The starting design is a nanobody of 113 residues, modelled against a DUF5082 family protein from Enterococcus faecalis.

Target sequence: MDQKIRELEKAIRELSREILSIHQLKSTVSSQLKSISGSNFKGTRRNKYNEKVRKVDSDLSKYATKNQENLQTFQRKLSNLQEEAQREAMTISSLNSQISALLSIAMSLDS

Starting binder: DVQLVESGGGLVQPGGSLRLSCAASESIARVLVMAWYRQGPGEQRELVAVIVGEDEPLYADSVKGRFTISRDNAKNMVYLLMSNLRPEDTAVYYCNRDFAPPWGQGTQVTVSS

Backbone model:
């Protein structure tokens, strides 16, 4: 139980670093796309360059979406395991309280 | 489900500071990832800062050293302290959990001389 929770937390941390890294790359590409728009670029070579930049931006978006979906899946699994662990702890606490009460009653009856 | 409400934005001069707040309608104590995004005029939404549990926060290079993300799980609050603000920091700022929808309305930060 605790080992699975720690592994999921580690995976979520690693995915978070990757997601930030992808977004930083997208920011760089977005600056290039803005530069293209502002300079009124013309010509066949320039058009091919612009299309390549747009393709990279699209691919980064797809990769970011995939990593975000993976992280959400891991978070759902982590939440489920945490809820299960909490329910088990509450059950044990309830049983301990019941045992204490019964012991108290038994001690009273021995008189 | 969870509602995230951003506040604390405003108009500020370059070099100034602001503290953004994010109030969550539900407990964030078990939410491992909280983040701030921003979206400038005509731009795509950009990830700015991430805090994972109680780990050292992660920042975009453009804001590193100037912005600080923090969270208060007891109050269900996430904060973004912004200092040494620049005109390029002008954007609508969004609080987020797990890098996923839903998105709030955001809070506008305008840095203008």
């Amino acid at each position: 139980m605790d080992q699975k929770i720690r592994e999921l937390e580690k995976a979520i941390r690693e995915l978070s670093r990757e997601i930030l890294s992808i977004h930083q790359l997208k920011s760089t590409v977005s600056s290039q796309l803005k530069s293209i728009s502002g300079s009124n670029f013309k010509g066949t070579r320039r058009n091919k360059y612009n299309e390549k930049v747009r393709k990279v931006d699209s691919d980064l978006s797809k990769y970011a979406t995939k990593n975000q979906e993976n992280l959400q899946t891991f978070q759902r699994k982590l939440s489920n395991l945490q809820e299960e662990a909490q329910r088990e702890a509450m059950t044990i606490s309830s049983l301990n309280s019941q045992i204490s009460a019964l012991l108290s009653i038994a001690m009273s009856l021995d008189s | 489900d969870v509602q995230l409400v951003e506040s604390g934005g405003g108009l500020v001069q370059p070099g100034g500071s602001l503290r953004l707040s994010c109030a969550a309608s539900e407990s964030i104590a078990r939410v491992l990832v909280m983040a701030w995004y921003r979206q400038g005029p005509g731009e795509q939404r950009e990830l700015v800062a991430v805090i994972v549990g109680e780990d050292e926060p992660l920042y975009a290079d453009s804001v590193k050293g100037r912005f600080t993300i923090s969270r208060d799980n007891a109050k269900n609050m996430v904060y973004l302290l912004m200092s040494n603000l620049r005109p390029e920091d002008t954007a609508v700022y969004y609080c987020n959990r797990d890098f996923a929808p839903p998105w709030g309305q955001g809070t506008q930060v305008t840095v203008s001389s």

Residues are numbered sequentially along each chain, not by an antibody scheme. All structures and outcomes here are computed, and none has been checked by experiment.

The binder sits against a helical surface. In CDR1, R30 hydrogen-bonds to target Q86 and L32 rests on target E9 and I12. CDR2 meets target R13 and R17, while CDR3 places F99 among target S16, I19, Q68 and L71. From the framework, L47 covers target I19, L20 and H23, and E43 pairs with target K34. Each design mutates the template, the best design so far, and is compared with it.

Q: What consequence does D98V, in CDR3, have for binding?

A: Predicted binding weakens. Aspartate lies against target L71 and Q75, whereas valine shifts to Q72, which binder A100 stops touching. A branched, nonpolar side chain may fit poorly beside these glutamines.

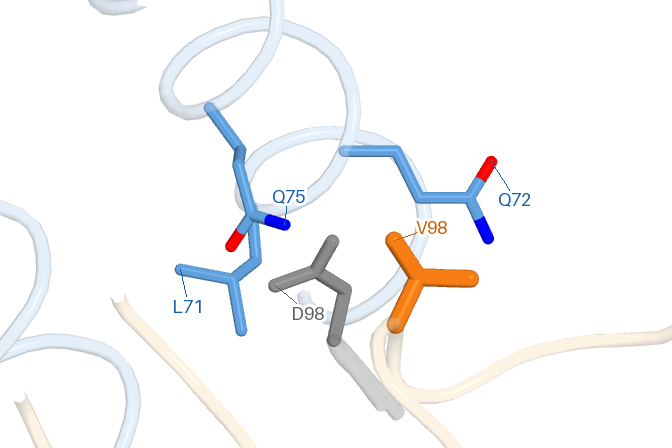
D98V with target L71, Q72 and Q75; close-ups show the old side chain gray, the new one orange and target residues blue. Each close-up shows one of several predicted models, with close polar atoms joined by dashes; only those that persist from model to model count as bonds in the text.

Q: Would V33L in CDR1 and A100V in CDR3 be worth keeping?

A: No, predicted binding declines sharply. In the template, V33 grazes target I12 and S16, and A100 rests on target Q72. The mutant has no reliable pose. Both side chains grow, so crowding at either is plausible.

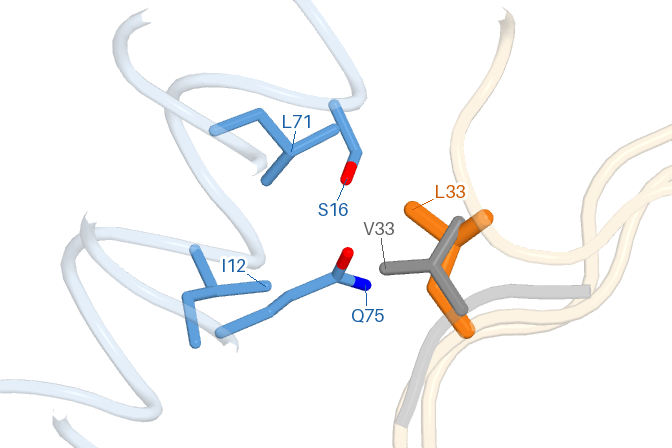
V33L with target I12, S16, L71 and Q75.

Q: Do Y59K in CDR2 and F99A in CDR3 disrupt association?

A: Yes, severely in the model, which finds no dependable pose. Y59 only brushes target L20 and Q24, but F99 touches four target residues. Losing that ring is the likelier cause, though the added lysine may contribute.

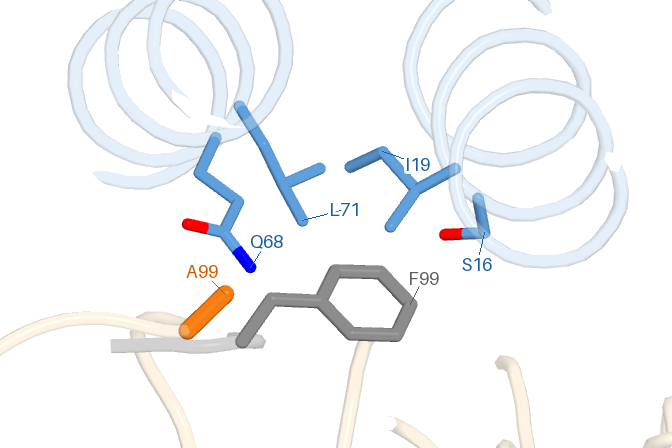
F99A with target S16, I19, Q68 and L71.

Q: Do R30L in CDR1 and D55E in CDR2 strengthen the binder's hold?

A: No, the predicted hold gets weaker. Leucine cannot keep arginine's hydrogen bond to target Q86 and scarcely reaches target Q82. E55 preserves the salt bridge to target R13, which points suspicion at R30L.

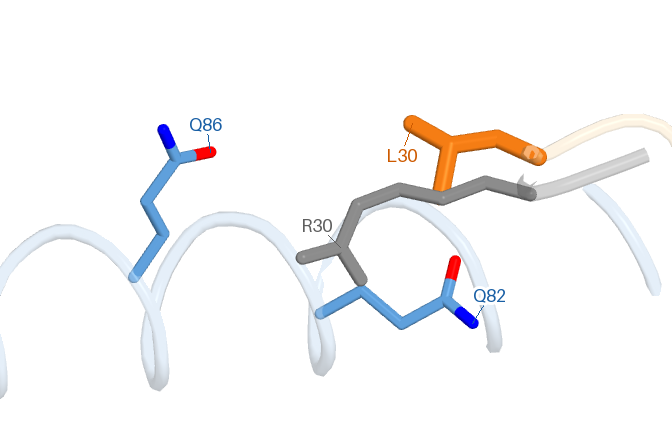
R30L with target Q82 and Q86.

Q: Do L32I and D55E push affinity up or down?

A: Down, by prediction. With the pose uncertain, the fate of the contacts to target E9, I12 and R13 is unknown. Isoleucine branches nearer the backbone than leucine and may fit differently, but it is not tested alone.

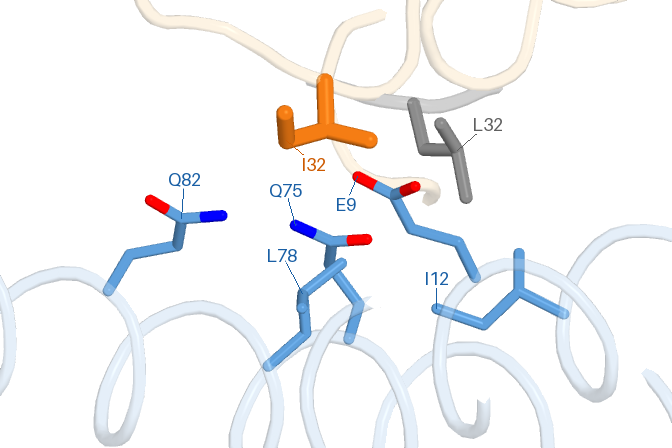
L32I with target E9, I12, Q75, L78 and Q82.

Q: What do D55Q and Y59D, both in CDR2, do to binding?

A: Computed binding becomes weaker. Neutral glutamine gives up the salt bridge to target R13 and finds no lasting partner. D59, like the tyrosine, only skims target L20 and Q24. The lost charge pair is a plausible cause.

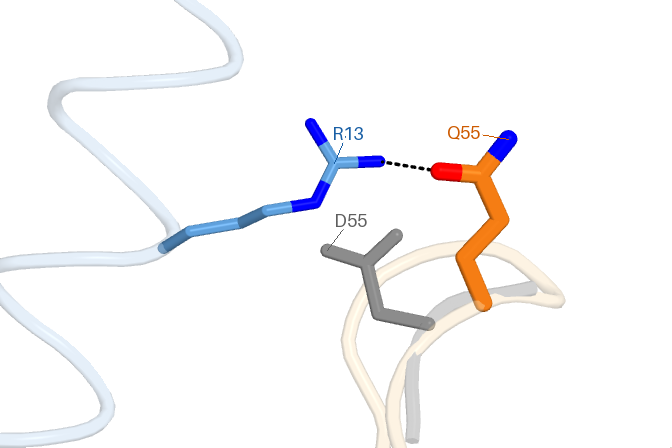
D55Q with target R13.

Q: Would L32G be worth adopting?

A: No, predicted binding declines. Glycine leaves target E9 and I12 and only grazes target Q75, suggesting that this site needs a side chain to fill it.

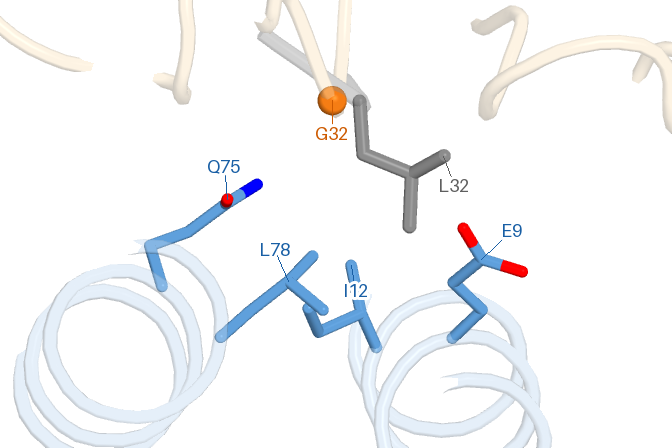
L32G with target E9, I12, Q75 and L78.

Q: Do D55E and L58G, both in CDR2, disrupt association?

A: No, association is predicted to improve, and this design becomes the template. E55 keeps the salt bridge to target R13 but no longer packs against it. G58 loses leucine's contact with target R17.

The gains appear in CDR1, where R30 and L32 form backbone hydrogen bonds to target Q75 and V33 meets target L71. Removing leucine may let the binder settle differently. D55E also appears in two lower-ranked designs, but neither mutation is isolated.

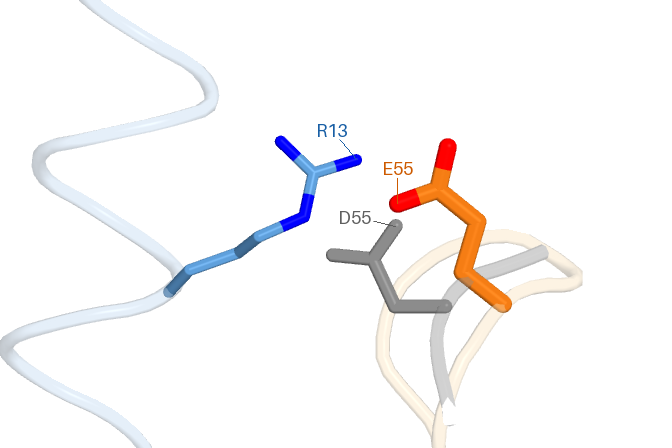
D55E with target R13.

Q: Does L32A strengthen the hold on the target?

A: No, predicted binding gets much weaker. Alanine loses the packing on target E9 and I12 and the backbone bond to target Q75. Binder R30 and V31 move toward the vacated patch, and R30 abandons target Q75, Q82 and Q86. Leucine seems to hold the loop in place.

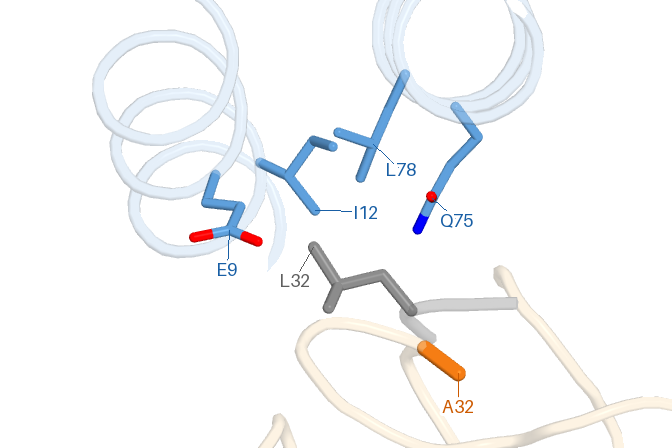
L32A with target E9, I12, Q75 and L78.

Q: Which way do V33Y in CDR1 and V52P in CDR2 move affinity?

A: Far down in the prediction, with no trustworthy pose. The valines rest on target L71 and R13, respectively. Tyrosine may be too bulky, and proline may distort the CDR2 backbone.

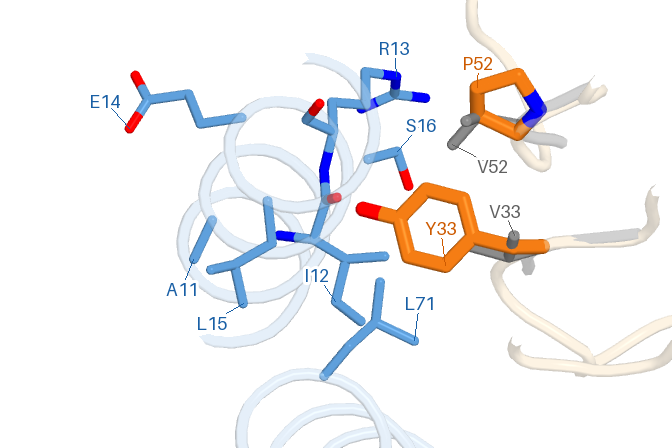
V33Y and V52P laid onto the template's pose, with target I12, R13, S16 and L71.

Q: What consequence does D98N have for binding?

A: Predicted binding strengthens, and the template takes up this mutation. Asparagine keeps aspartate's contacts with target L71 and Q75, and both N98 and binder F99 gain backbone hydrogen bonds to target Q72. Unlike valine, it retains the shape and polarity, and its lack of charge probably suits this uncharged patch.

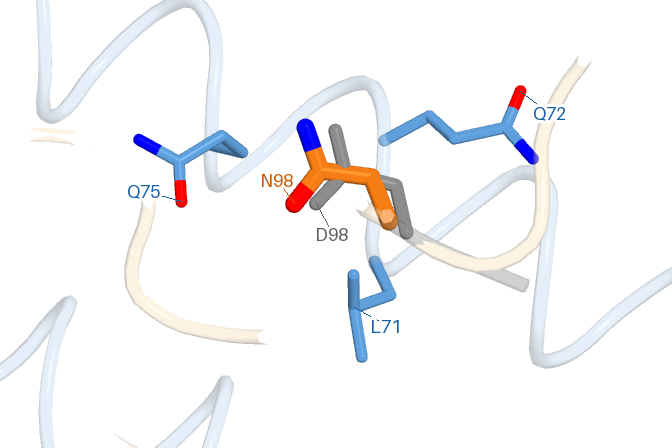
D98N with target L71, Q72 and Q75.

Q: Would Y59L and F99N be worth keeping?

A: No, computed binding falls steeply and the pose becomes unreliable. In the template, Y59 has a backbone hydrogen bond to target Q24, and F99 covers target I19 and L71. Small, polar asparagine seems a poor partner for those hydrophobic residues, although both positions change together.

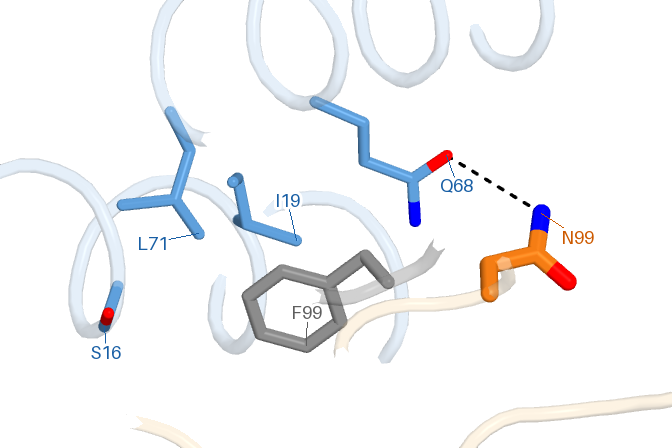
F99N with target S16, I19, Q68 and L71.

Q: Do R30G and L32F disrupt association?

A: Yes, the predicted disruption is large, and no convincing pose emerges. The original residues tie CDR1 to target E9, I12, Q75 and Q82. Glycine may loosen the loop, while a rigid ring may not fit the space leucine fills.

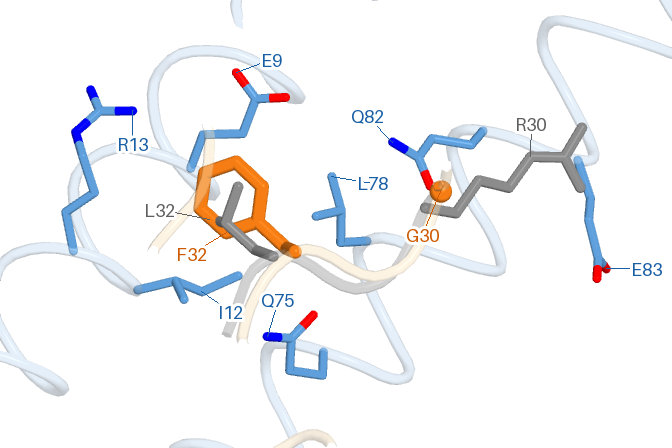
R30G and L32F with target E9, I12, Q75 and Q82.

Q: Do L32M in CDR1 and P101K in CDR3 strengthen the hold?

A: Yes, predicted binding is stronger, and both enter the template. Methionine keeps leucine's contacts and adds target R13 and L78, probably because its long, flexible chain reaches across the site. Neither proline nor lysine at 101 touches the target consistently, but an indirect contribution remains possible.

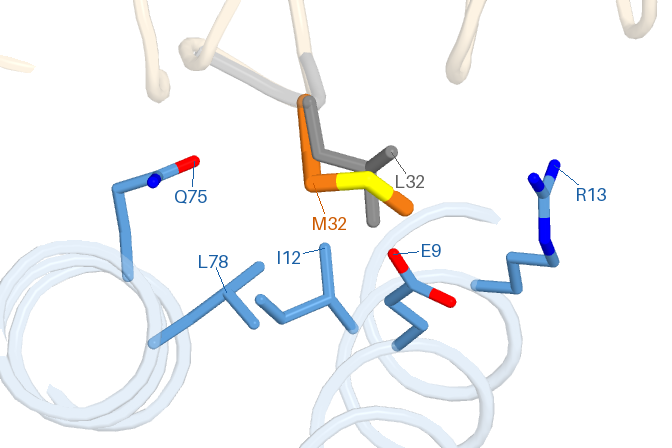
L32M with target E9, I12, R13, Q75 and L78.

Q: Do G58L and N98M send affinity up or down?

A: Sharply down, according to the model. M98 keeps target L71 and reaches S16, but loses Q75 and the backbone bond to Q72. The restored L58 meets target S16 and R17, while binder E56 loses its salt bridges to target R13 and R17. The new packing apparently cannot replace these polar contacts, and either mutation could be responsible.

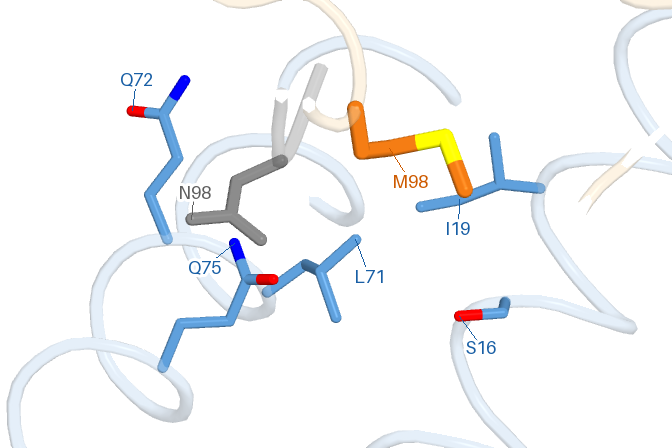
N98M with target S16, I19, L71, Q72 and Q75.

Q: What does F99L do to binding?

A: Predicted binding becomes much weaker. Leucine still touches target I19 and Q68 but misses L71. Its backbone bond moves from target Q72 to Q68, and binder N98 also loses its bond to Q72. Hydrophobicity alone seems insufficient here; the ring's size and shape probably matter.

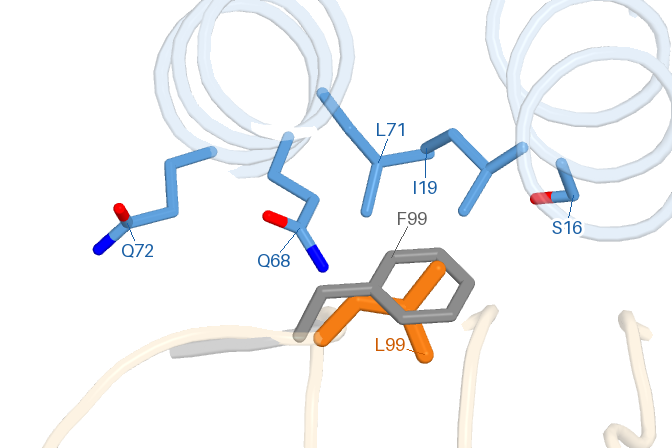
F99L with target S16, I19, Q68, L71 and Q72.

Q: Would V50A and V52I, both in CDR2, be worth adopting?

A: No, predicted binding declines. A50 settles on target L20, which valine only brushed. I52 trades packing and a backbone bond with target R13 for contact with S16 and R17. Despite new hydrogen bonds from CDR3, binder R30 loses its bonds to target Q75 and Q86, suggesting a shift that costs CDR1.

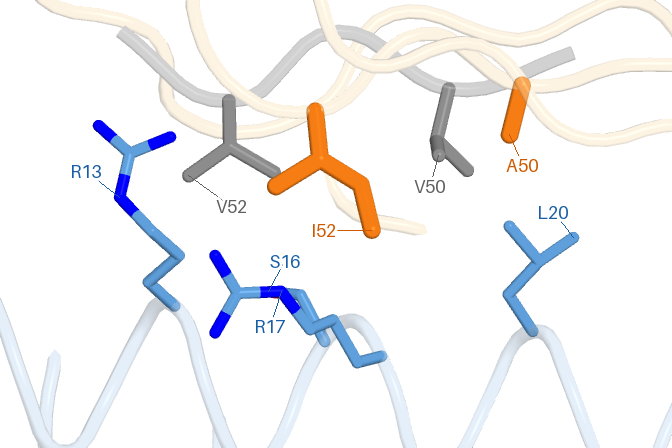
V50A and V52I with target R13, S16, R17 and L20.

The best design carries L32M, D55E, L58G, D98N and P101K. It is predicted to bind far better than the start, with moderate confidence in the modelled interface.

Final binder: DVQLVESGGGLVQPGGSLRLSCAASESIARVMVMAWYRQGPGEQRELVAVIVGEEEPGYADSVKGRFTISRDNAKNMVYLLMSNLRPEDTAVYYCNRNFAKPWGQGTQVTVSS

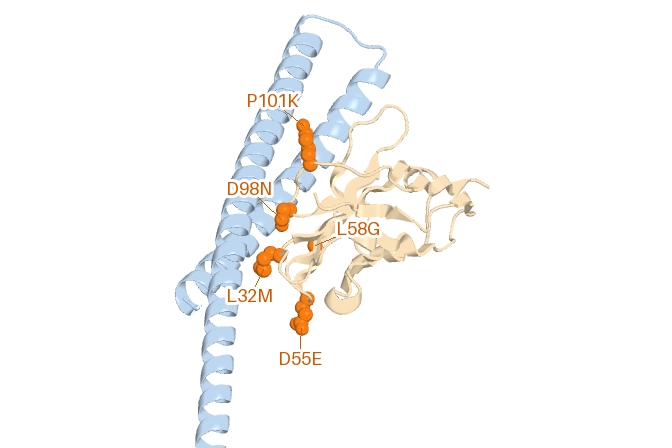
The final complex, with the target pale blue, the binder pale orange and side chains that differ from the start as orange spheres.

For this target, the predictions favor two hydrophobic anchors on the binder: an aromatic F99 against target I19 and L71, and a long, flexible M32 spanning target I12 and L78. Around them, they favor contacts with the target's glutamines, from a small, neutral, polar N98 at Q72 and Q75 and from R30 at Q75, Q82 and Q86.

Target R13 and R17 appear to suit an acidic CDR2, with E56 making the final salt bridges and glycine at 58. The best design also retains V33, V52 and Y59, along with framework L47 on target L20 and H23 and E43 paired with target K34.

The predictions argue against shrinking binder residue 32, replacing F99 or making 98 hydrophobic. Less firmly, since these were tested only in pairs, they discourage removing R30, neutralizing 55 or enlarging 33, 52 or 100.